The target is a flavin reductase family protein from Ottowia sp.

Target sequence: MQARGRRVPLSPGATALAGCPLRSAGLACAAIMARVQAPAHPARIAAPPTFSLPEFRASLGMFATGVTIVTARAPDGSPVGLTVNSFASVSLTPPLVSWNLASTSSSLAVFQGGTHYAVNVLGANQQALAQRFASPVSDRWAGVAWHPGVAGAPLIEGAVAHFECVGKSRYQEGDHVIFIGQVEHCDHRPGVAPLLFHGGRFYTETEL

Starting binder: MEVEPMSEGDFENFLEFLVLAPGEYSVEEVAELEKIAWEAYEKSEFTPEQRAAAKKDLEATMAYLKRKAAERE

In silico complex, binder last:
């Protein structure tokens, strides 16, 4: 009897060959492992989209988000940043977050080559910063109040939250790179209303 | 401020944020945004393939925004 038999969550592809010792490479285990661990199929080919790129972006915009600026230091020490609304939590233990960057972004080398970056969650009065850090302006940082975090990543002042990350992993998917960061430090400012983006409009919260 | 050249990915990000706010712009504001977007497009150093794709994306984006602005009014 085993009150602790819950180590029996067999891999879906693993057979119920009892005692298939994964390490032993027994004949039955080898056959199972070959079947379970066979090279992945080519991905299924999706049907062509029935929508335009602007329609896809508009549909994505119906998912209400906060607005962030992701920041890092270039090798010369200068600040780099861009507006991102793809920020999400990934894990609590360890504390992981994600965000996405276009593969042809001018900032890609800084974020891939550096070890640290920060996610700055914007407050309701920071809409102009959100627009600026996505726009074709000559110096996004002119007049921006910021200070270095613990590992030096720029922390934008007035943000409702900061997540100071070390780069953990990256995944190329389509025309973007998914960045996974492990959070080393975070803070938030109670009583500061967030900048929200939904349905093509900027909002802030209203107290219930 | 002067409009600056953008990489293809930065230009895509710029257009993405324009479409994420399609209900915010009047017809006049869309015309101003289009001027800025075309200036950034013209100043940017794209490969021929990137230039064709960026132009198509920009034209489609502006057509969408103009339609949505007209629907508001």
């Amino acid at each position: 009897m085993q009150a602790r038999g819950r180590r029996v969550p067999l891999s879906p592809g693993a057979t119920a060959l009892a005692g298939c010792p994964l390490r032993s490479a027994g004949l039955a285990c080898a056959a199972i492992m070959a079947r379970v661990q066979a090279p992945a199929h080519p991905a299924r080919i999706a049907a062509p989209p029935t929508f335009s790129l602007p329609e896809f972006r508009a549909s994505l915009g119906m998912f209400a988000t906060g607005v962030t600026i992701v920041t890092a230091r270039a090798p010369d020490g200068s600040p780099v940043g861009l507006t991102v609304n793809s920020f999400a939590s990934v894990s609590l233990t360890p504390p992981l977050v994600s965000w996405n960057l276009a593969s042809t972004s001018s900032s890609l080398a800084v974020f891939q080559g550096g070890t640290h970056y920060a996610v700055n969650v914007l407050g309701a009065n920071q809409q102009a910063l959100a627009q600026r850090f996505a726009s074709p302006v000559s110096d996004r940082w002119a007049g921006v109040a910021w200070h270095p975090g613990v590992a030096g990543a720029p922390l934008i002042e007035g943000a409702v939250a900061h997540f100071e990350c070390v780069g953990k992993s990256r995944y190329q998917e389509g025309d973007h790179v998914i960045f996974i960061g492990q959070v080393e430090h975070c803070d938030h400012r109670p009583g500061v209303a967030p900048l929200l983006f939904h349905g093509g409009r900027f909002y802030t919260e209203t107290e219930l | 401020m002067e409009v600056e050249p953008m990489s293809e990915g930065d230009f895509e990000n710029f257009l993405e944020f324009l479409v994420l706010a399609p209900g915010e712009y009047s017809v006049e504001e869309v015309a101003e945004l289009e001027k800025i977007a075309w200036e950034a497009y013209e100043k940017s150093e794209f490969t021929p393939e990137q230039r064709a794709a960026a132009k198509k994306d920009l034209e489609a984006t502006m057509a969408y925004l103009k339609r949505k602005a007209a629907e508001r009014e």

Every structure and every change in binding described here is a computed prediction, and none has been measured.

Q: In the binder, V3 rests on target P136, E8 hydrogen-bonds to target T104, and E12 lies near the like-charged target D175. What do V3->I, E8->K and E12->R do together?

A: They bring a large predicted loss, with no reliable pose. Placing a positive charge near D175 sounds attractive, but it cannot be judged apart from the other two mutations. The starting design remains the current lead.

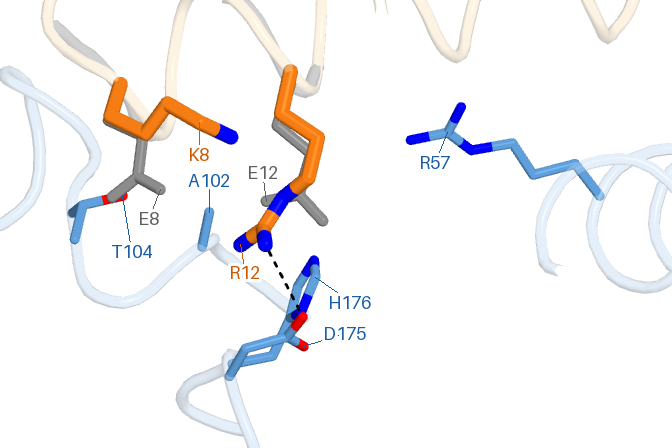
E12->R and E8->K near target R57, T104 and D175, with old side chains gray, new ones orange and target residues blue. In every panel, a dashed line is a polar contact in that particular model; the text follows the consensus of the predictions, so the two can differ.

Q: Binder D10 hydrogen-bonds to target S105 and S106, including the S106 backbone. What happens with D10->N?

A: It is expected to hurt, and is dropped. The model cannot place this variant confidently. Asparagine is about the same size, so this serine loop probably prefers a charged carboxylate to accept its hydrogen bonds.

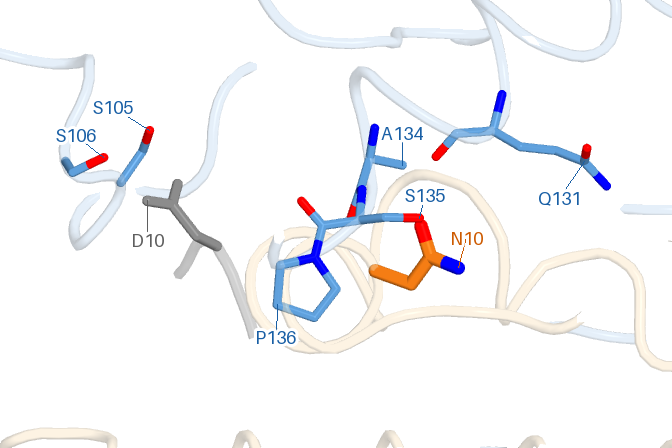
D10->N, overlaid beside target S105 and S106.

Q: Binder N13 only grazes target L82, T83 and A134. How does N13->W fare?

A: The variant is less likely to bind, by the model, and is set aside. Its placement is uncertain, perhaps because there is too little room for an indole ring.

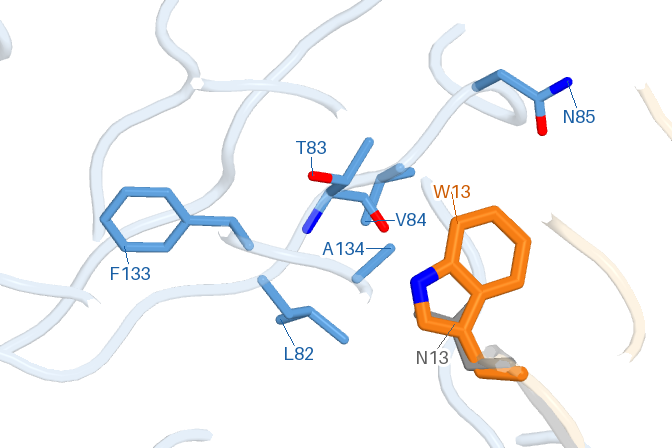
N13->W near target L82, T83 and A134.

Q: Binder E4 lies along target P136 to S138, F14 sits on target S135 and P136, and L20 meets target F197 and the G200 backbone. What follows from E4->A, F14->Y and L20->F?

A: A predicted gain makes this the current lead. A4 keeps the backbone hydrogen bond to P136, and Y14 adds contact with target A134. F20 gives up the G200 bond but packs against target Q131, F197 and F202. Broader aromatic packing may explain the gain, though no mutation is isolated.

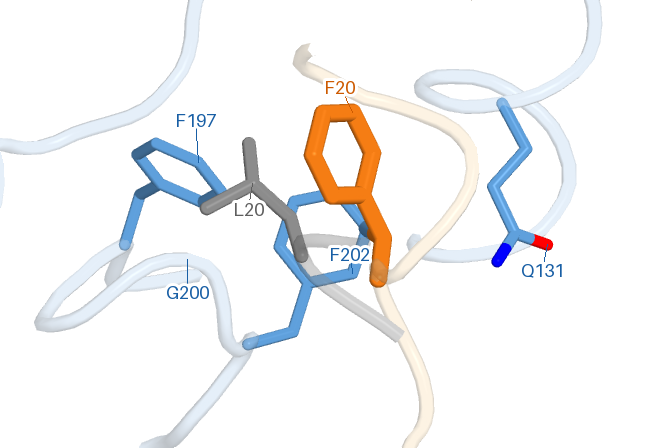
L20->F, overlaid among target Q131, F197, G200 and F202.

Q: Binder Y14 covers target A134, S135 and P136. What is the effect of Y14->R?

A: The predicted loss is large, so tyrosine stays. No dependable pose emerges. A flexible, charged chain is probably a poor substitute for a flat ring against proline.

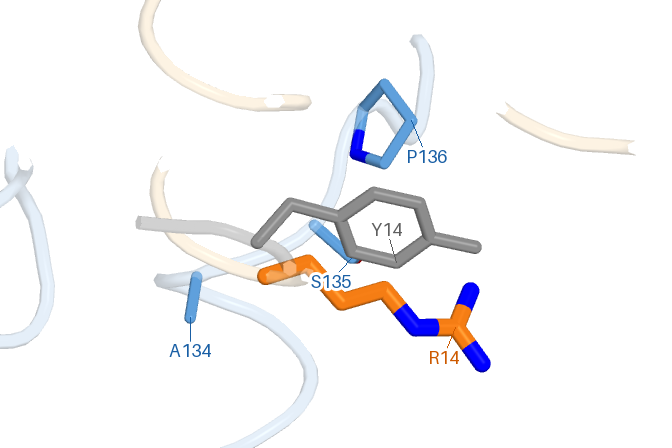
Y14->R beside target A134, S135 and P136.

Q: Binder M6 leans on target P136, N13 now hydrogen-bonds to the backbone of target T83, and Y25 brushes target Q131. What about M6->S, N13->Y and Y25->T?

A: The set is expected to hurt badly and is discarded. The binder has no clear placement. Lost packing at position 6 or crowding at 13 could contribute.

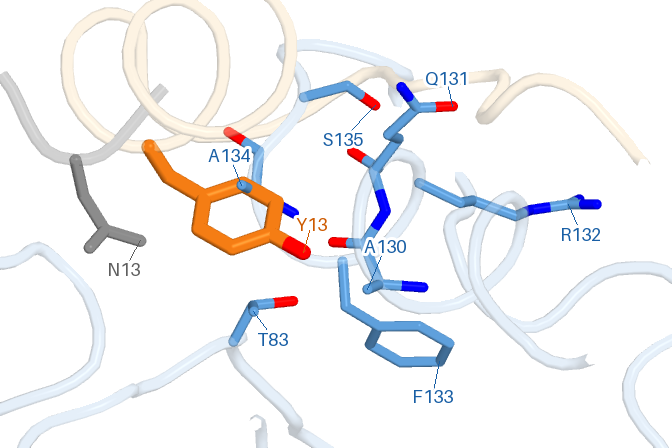
N13->Y, overlaid near target T83 and A134.

Q: Binder P22, in the first helix, has no lasting contact with the target. What does P22->S do?

A: It gives a large predicted gain and becomes the current lead. S22 forms a backbone-to-backbone hydrogen bond with target G200. Binder F17 picks up target A130, Q131 and F202 while leaving V84. Binder N13 loses its bond to T83, and Y14 its contact with A134.

Proline has no backbone NH and restricts the chain, so removing it plausibly permits the new bond and lets the helix settle differently.

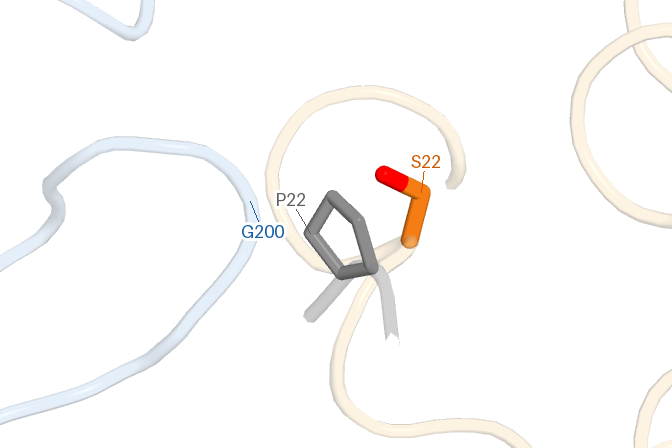
P22->S, overlaid beside target G200.

Q: Binder G9 bonds through its backbone to target T104, F17 nestles among target A130, Q131, A134, F197 and F202, and T61 skims target P54 and R57. How do G9->T, F17->N and T61->L fare?

A: This variant is far less likely to bind, by the model, and the current lead stands. No convincing complex forms. Putting a small polar group in F17's largely nonpolar site is a likely cause, but the other mutations may matter too.

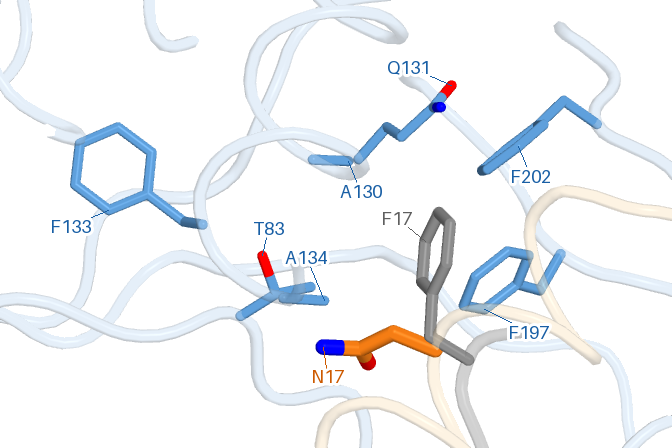
F17->N, overlaid among target A130, Q131, A134, F197 and F202.

Q: Binder L15 makes only glancing contact with target R57. What comes of L15->W?

A: A large predicted loss rules it out. The pose is unreliable, and the old contact does not explain why. The bulky ring might disturb the binder's own packing.

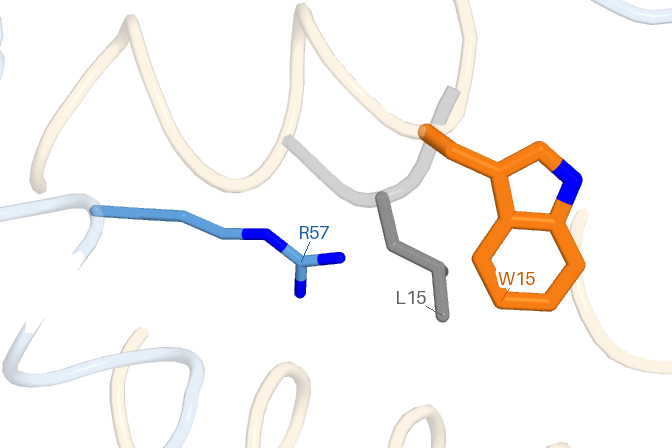
L15->W, overlaid near target R57.

Q: Binder D10 holds target S105 and S106, N13 lies lightly against target T83 and A134, and F17 sits between target A134 and F202. What do D10->T, N13->I and F17->L bring?

A: They are expected to hurt greatly and are not kept. The model finds no trustworthy pose. Losing the carboxylate echoes D10->N, though the smaller side chain at 17 or the branched one at 13 may add to the cost.

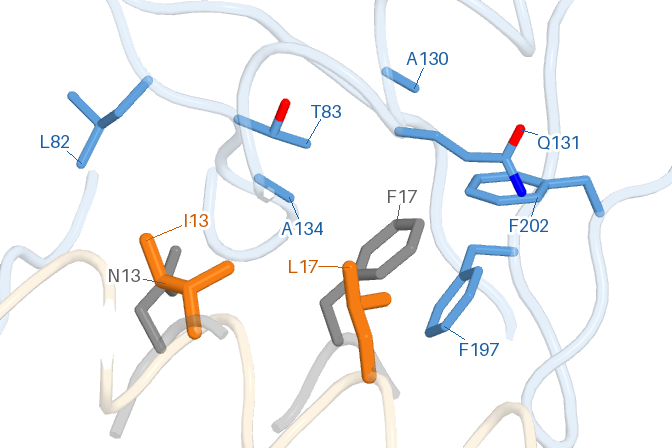
F17->L and N13->I near target T83, A134, F197 and F202.

Q: Binder L15 grazes target R57, F17 contacts target F197 and F202, and F20 now lies against target R57, L60, G61, N85 and F197. What happens with L15->E, F17->W and F20->L?

A: The result is a large predicted loss, leaving the current lead in place. The binding arrangement is unresolved. Enlarging one ring while removing its neighbor may spoil their joint fit.

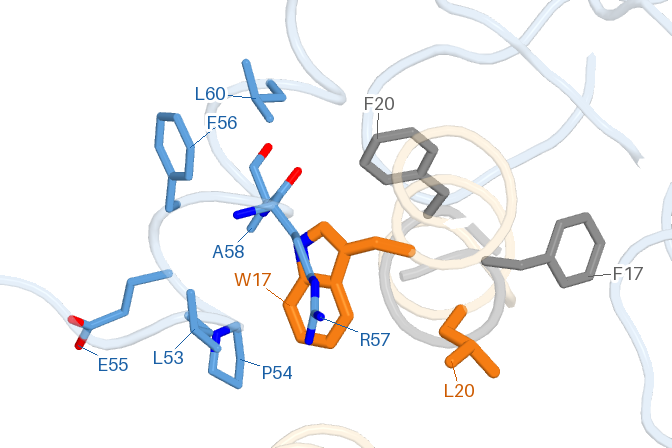
F20->L and F17->W, overlaid near target R57 and L60.

Q: Binder M6 touches target P136, A21 touches target F202, and the G23 backbone bonds to target G200 and R201. What is the effect of M6->E, A21->L and G23->S?

A: By the model, binding is much less likely, and all three are dropped. There is no secure pose to inspect. Larger residues at 21 and 23 might obstruct the close backbone approach, and glutamate may suit P136 poorly.

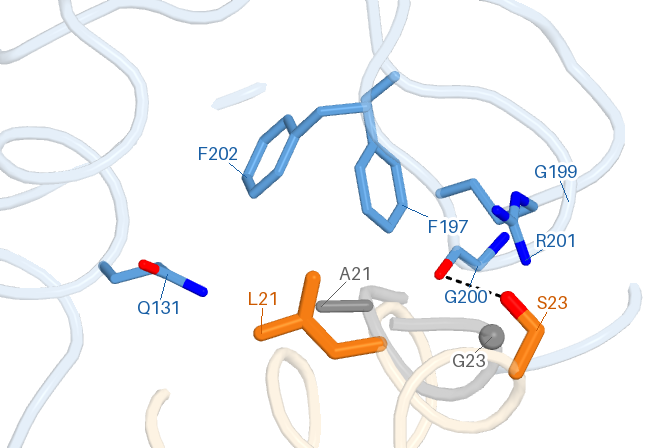
G23->S and A21->L near target G200, R201 and F202.

Q: Binder E8 hydrogen-bonds to target T104, V19 packs against target P54, R57 and A58, and R72 sits near the like-charged target R201. How do E8->L, V19->T and R72->N fare?

A: They are expected to help, and the variant becomes the current lead. L8 hardly meets T104, T19 keeps only R57, and N72 just brushes R201, while binder Y14 regains target A134. Relief of charge repulsion at 72 could contribute, but the three mutations are not tested separately.

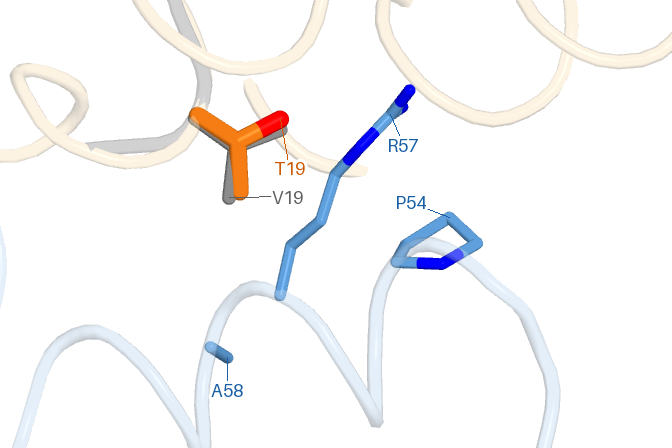
V19->T beside target P54, R57 and A58.

Q: Binder Y14 again spans target A134, S135 and P136. What does Y14->R do in this background?

A: It produces a large predicted loss, and tyrosine is retained. R14 hydrogen-bonds to S135 and the A134 backbone and still touches P136, but binder A40 loses its own contact with that proline. The new hydrogen bonds apparently cannot replace the ring's packing.

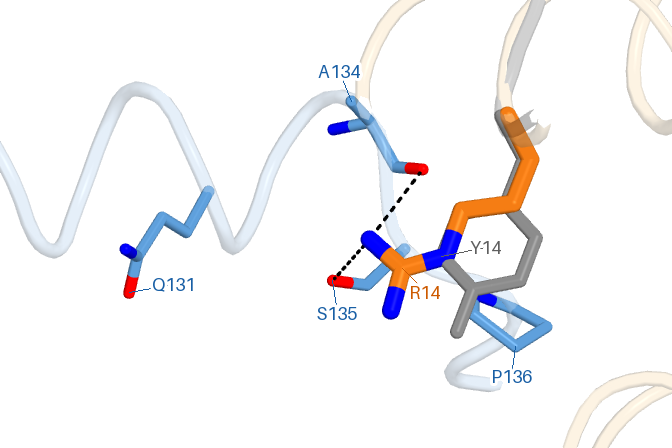
Y14->R near target Q131, A134, S135 and P136.

Q: Binder S7 hydrogen-bonds to the backbone of target T104 and S106, E12 lies by target R57 and D175, and F20 spreads over target R57, L60, G61, N85 and F197. What follows from S7->G, E12->M and F20->L?

A: The variant is less likely to bind, by the model, and is not adopted. G7 loses the serine's bonds, and L20 keeps only F197. M12 retains a backbone bond to R57 and removes the like charge near D175. Elsewhere, binder E2 and G9 gain backbone bonds, while A4 and Y14 lose some packing. The losses at 7 and 20 plausibly outweigh any benefit.

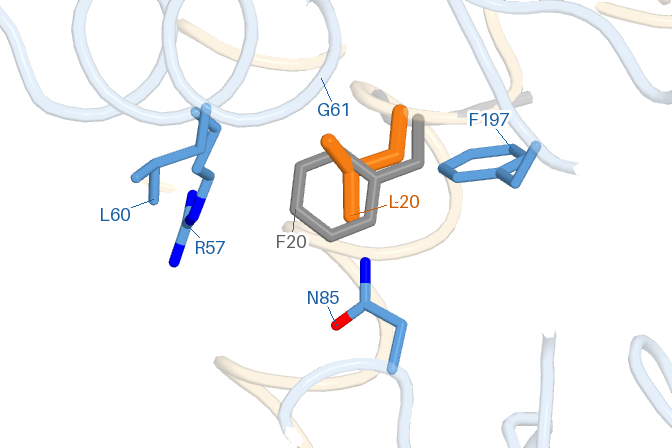
F20->L among target R57, L60, G61, N85 and F197.

Q: Binder G23 bonds to target G200 and R201, A40 rests on target P136, and A60 on target P54. What about G23->Q, A40->N and A60->V?

A: A large predicted loss keeps the current lead unchanged. The model cannot settle on a pose. Each mutation enlarges a small residue at the interface, so crowding is a reasonable guess.

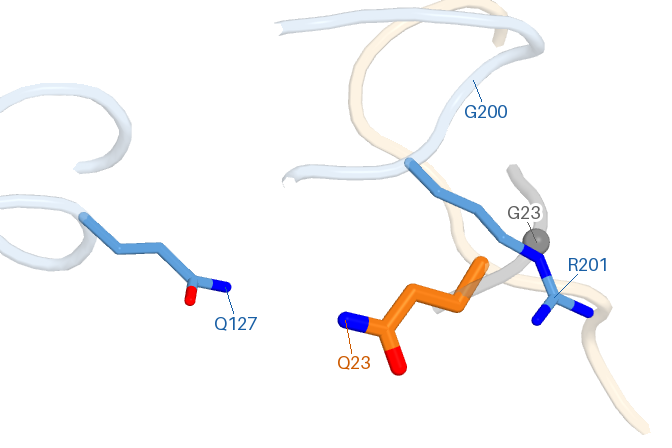
G23->Q near target Q127, G200 and R201.

The best design overall carries E4->A, E8->L, F14->Y, V19->T, L20->F, P22->S and R72->N. It shows a large predicted gain over the start, with a confidently modelled interface.

Final binder: MEVAPMSLGDFENYLEFLTFASGEYSVEEVAELEKIAWEAYEKSEFTPEQRAAAKKDLEATMAYLKRKAAENE

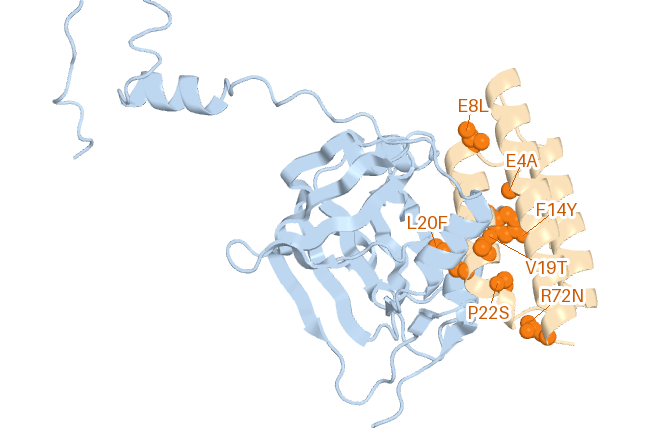
The whole final complex, with the target pale blue, the binder pale orange and side chains that differ from the start as orange spheres.

The predictions favor a first helix with three aromatic residues: binder Y14 on target A134 to P136, F17 between target A134 and F202, and F20 reaching target L60 and F197. They also favor aspartate at binder position 10 for target S105 and S106, and a backbone at 22 that can bond to target G200. Binder S7 adds hydrogen bonds to the T104 to S106 loop, V3, M6 and A40 surround target P136, and binder D57 forms a salt bridge with target R57.

Single mutations argue against asparagine at 10, tryptophan at 13 or 15, arginine at 14 and proline at 22. Keeping phenylalanine at 17 and 20, and small residues at 9, 21, 23, 40 and 60, also looks favorable, though that evidence comes only from combined mutations.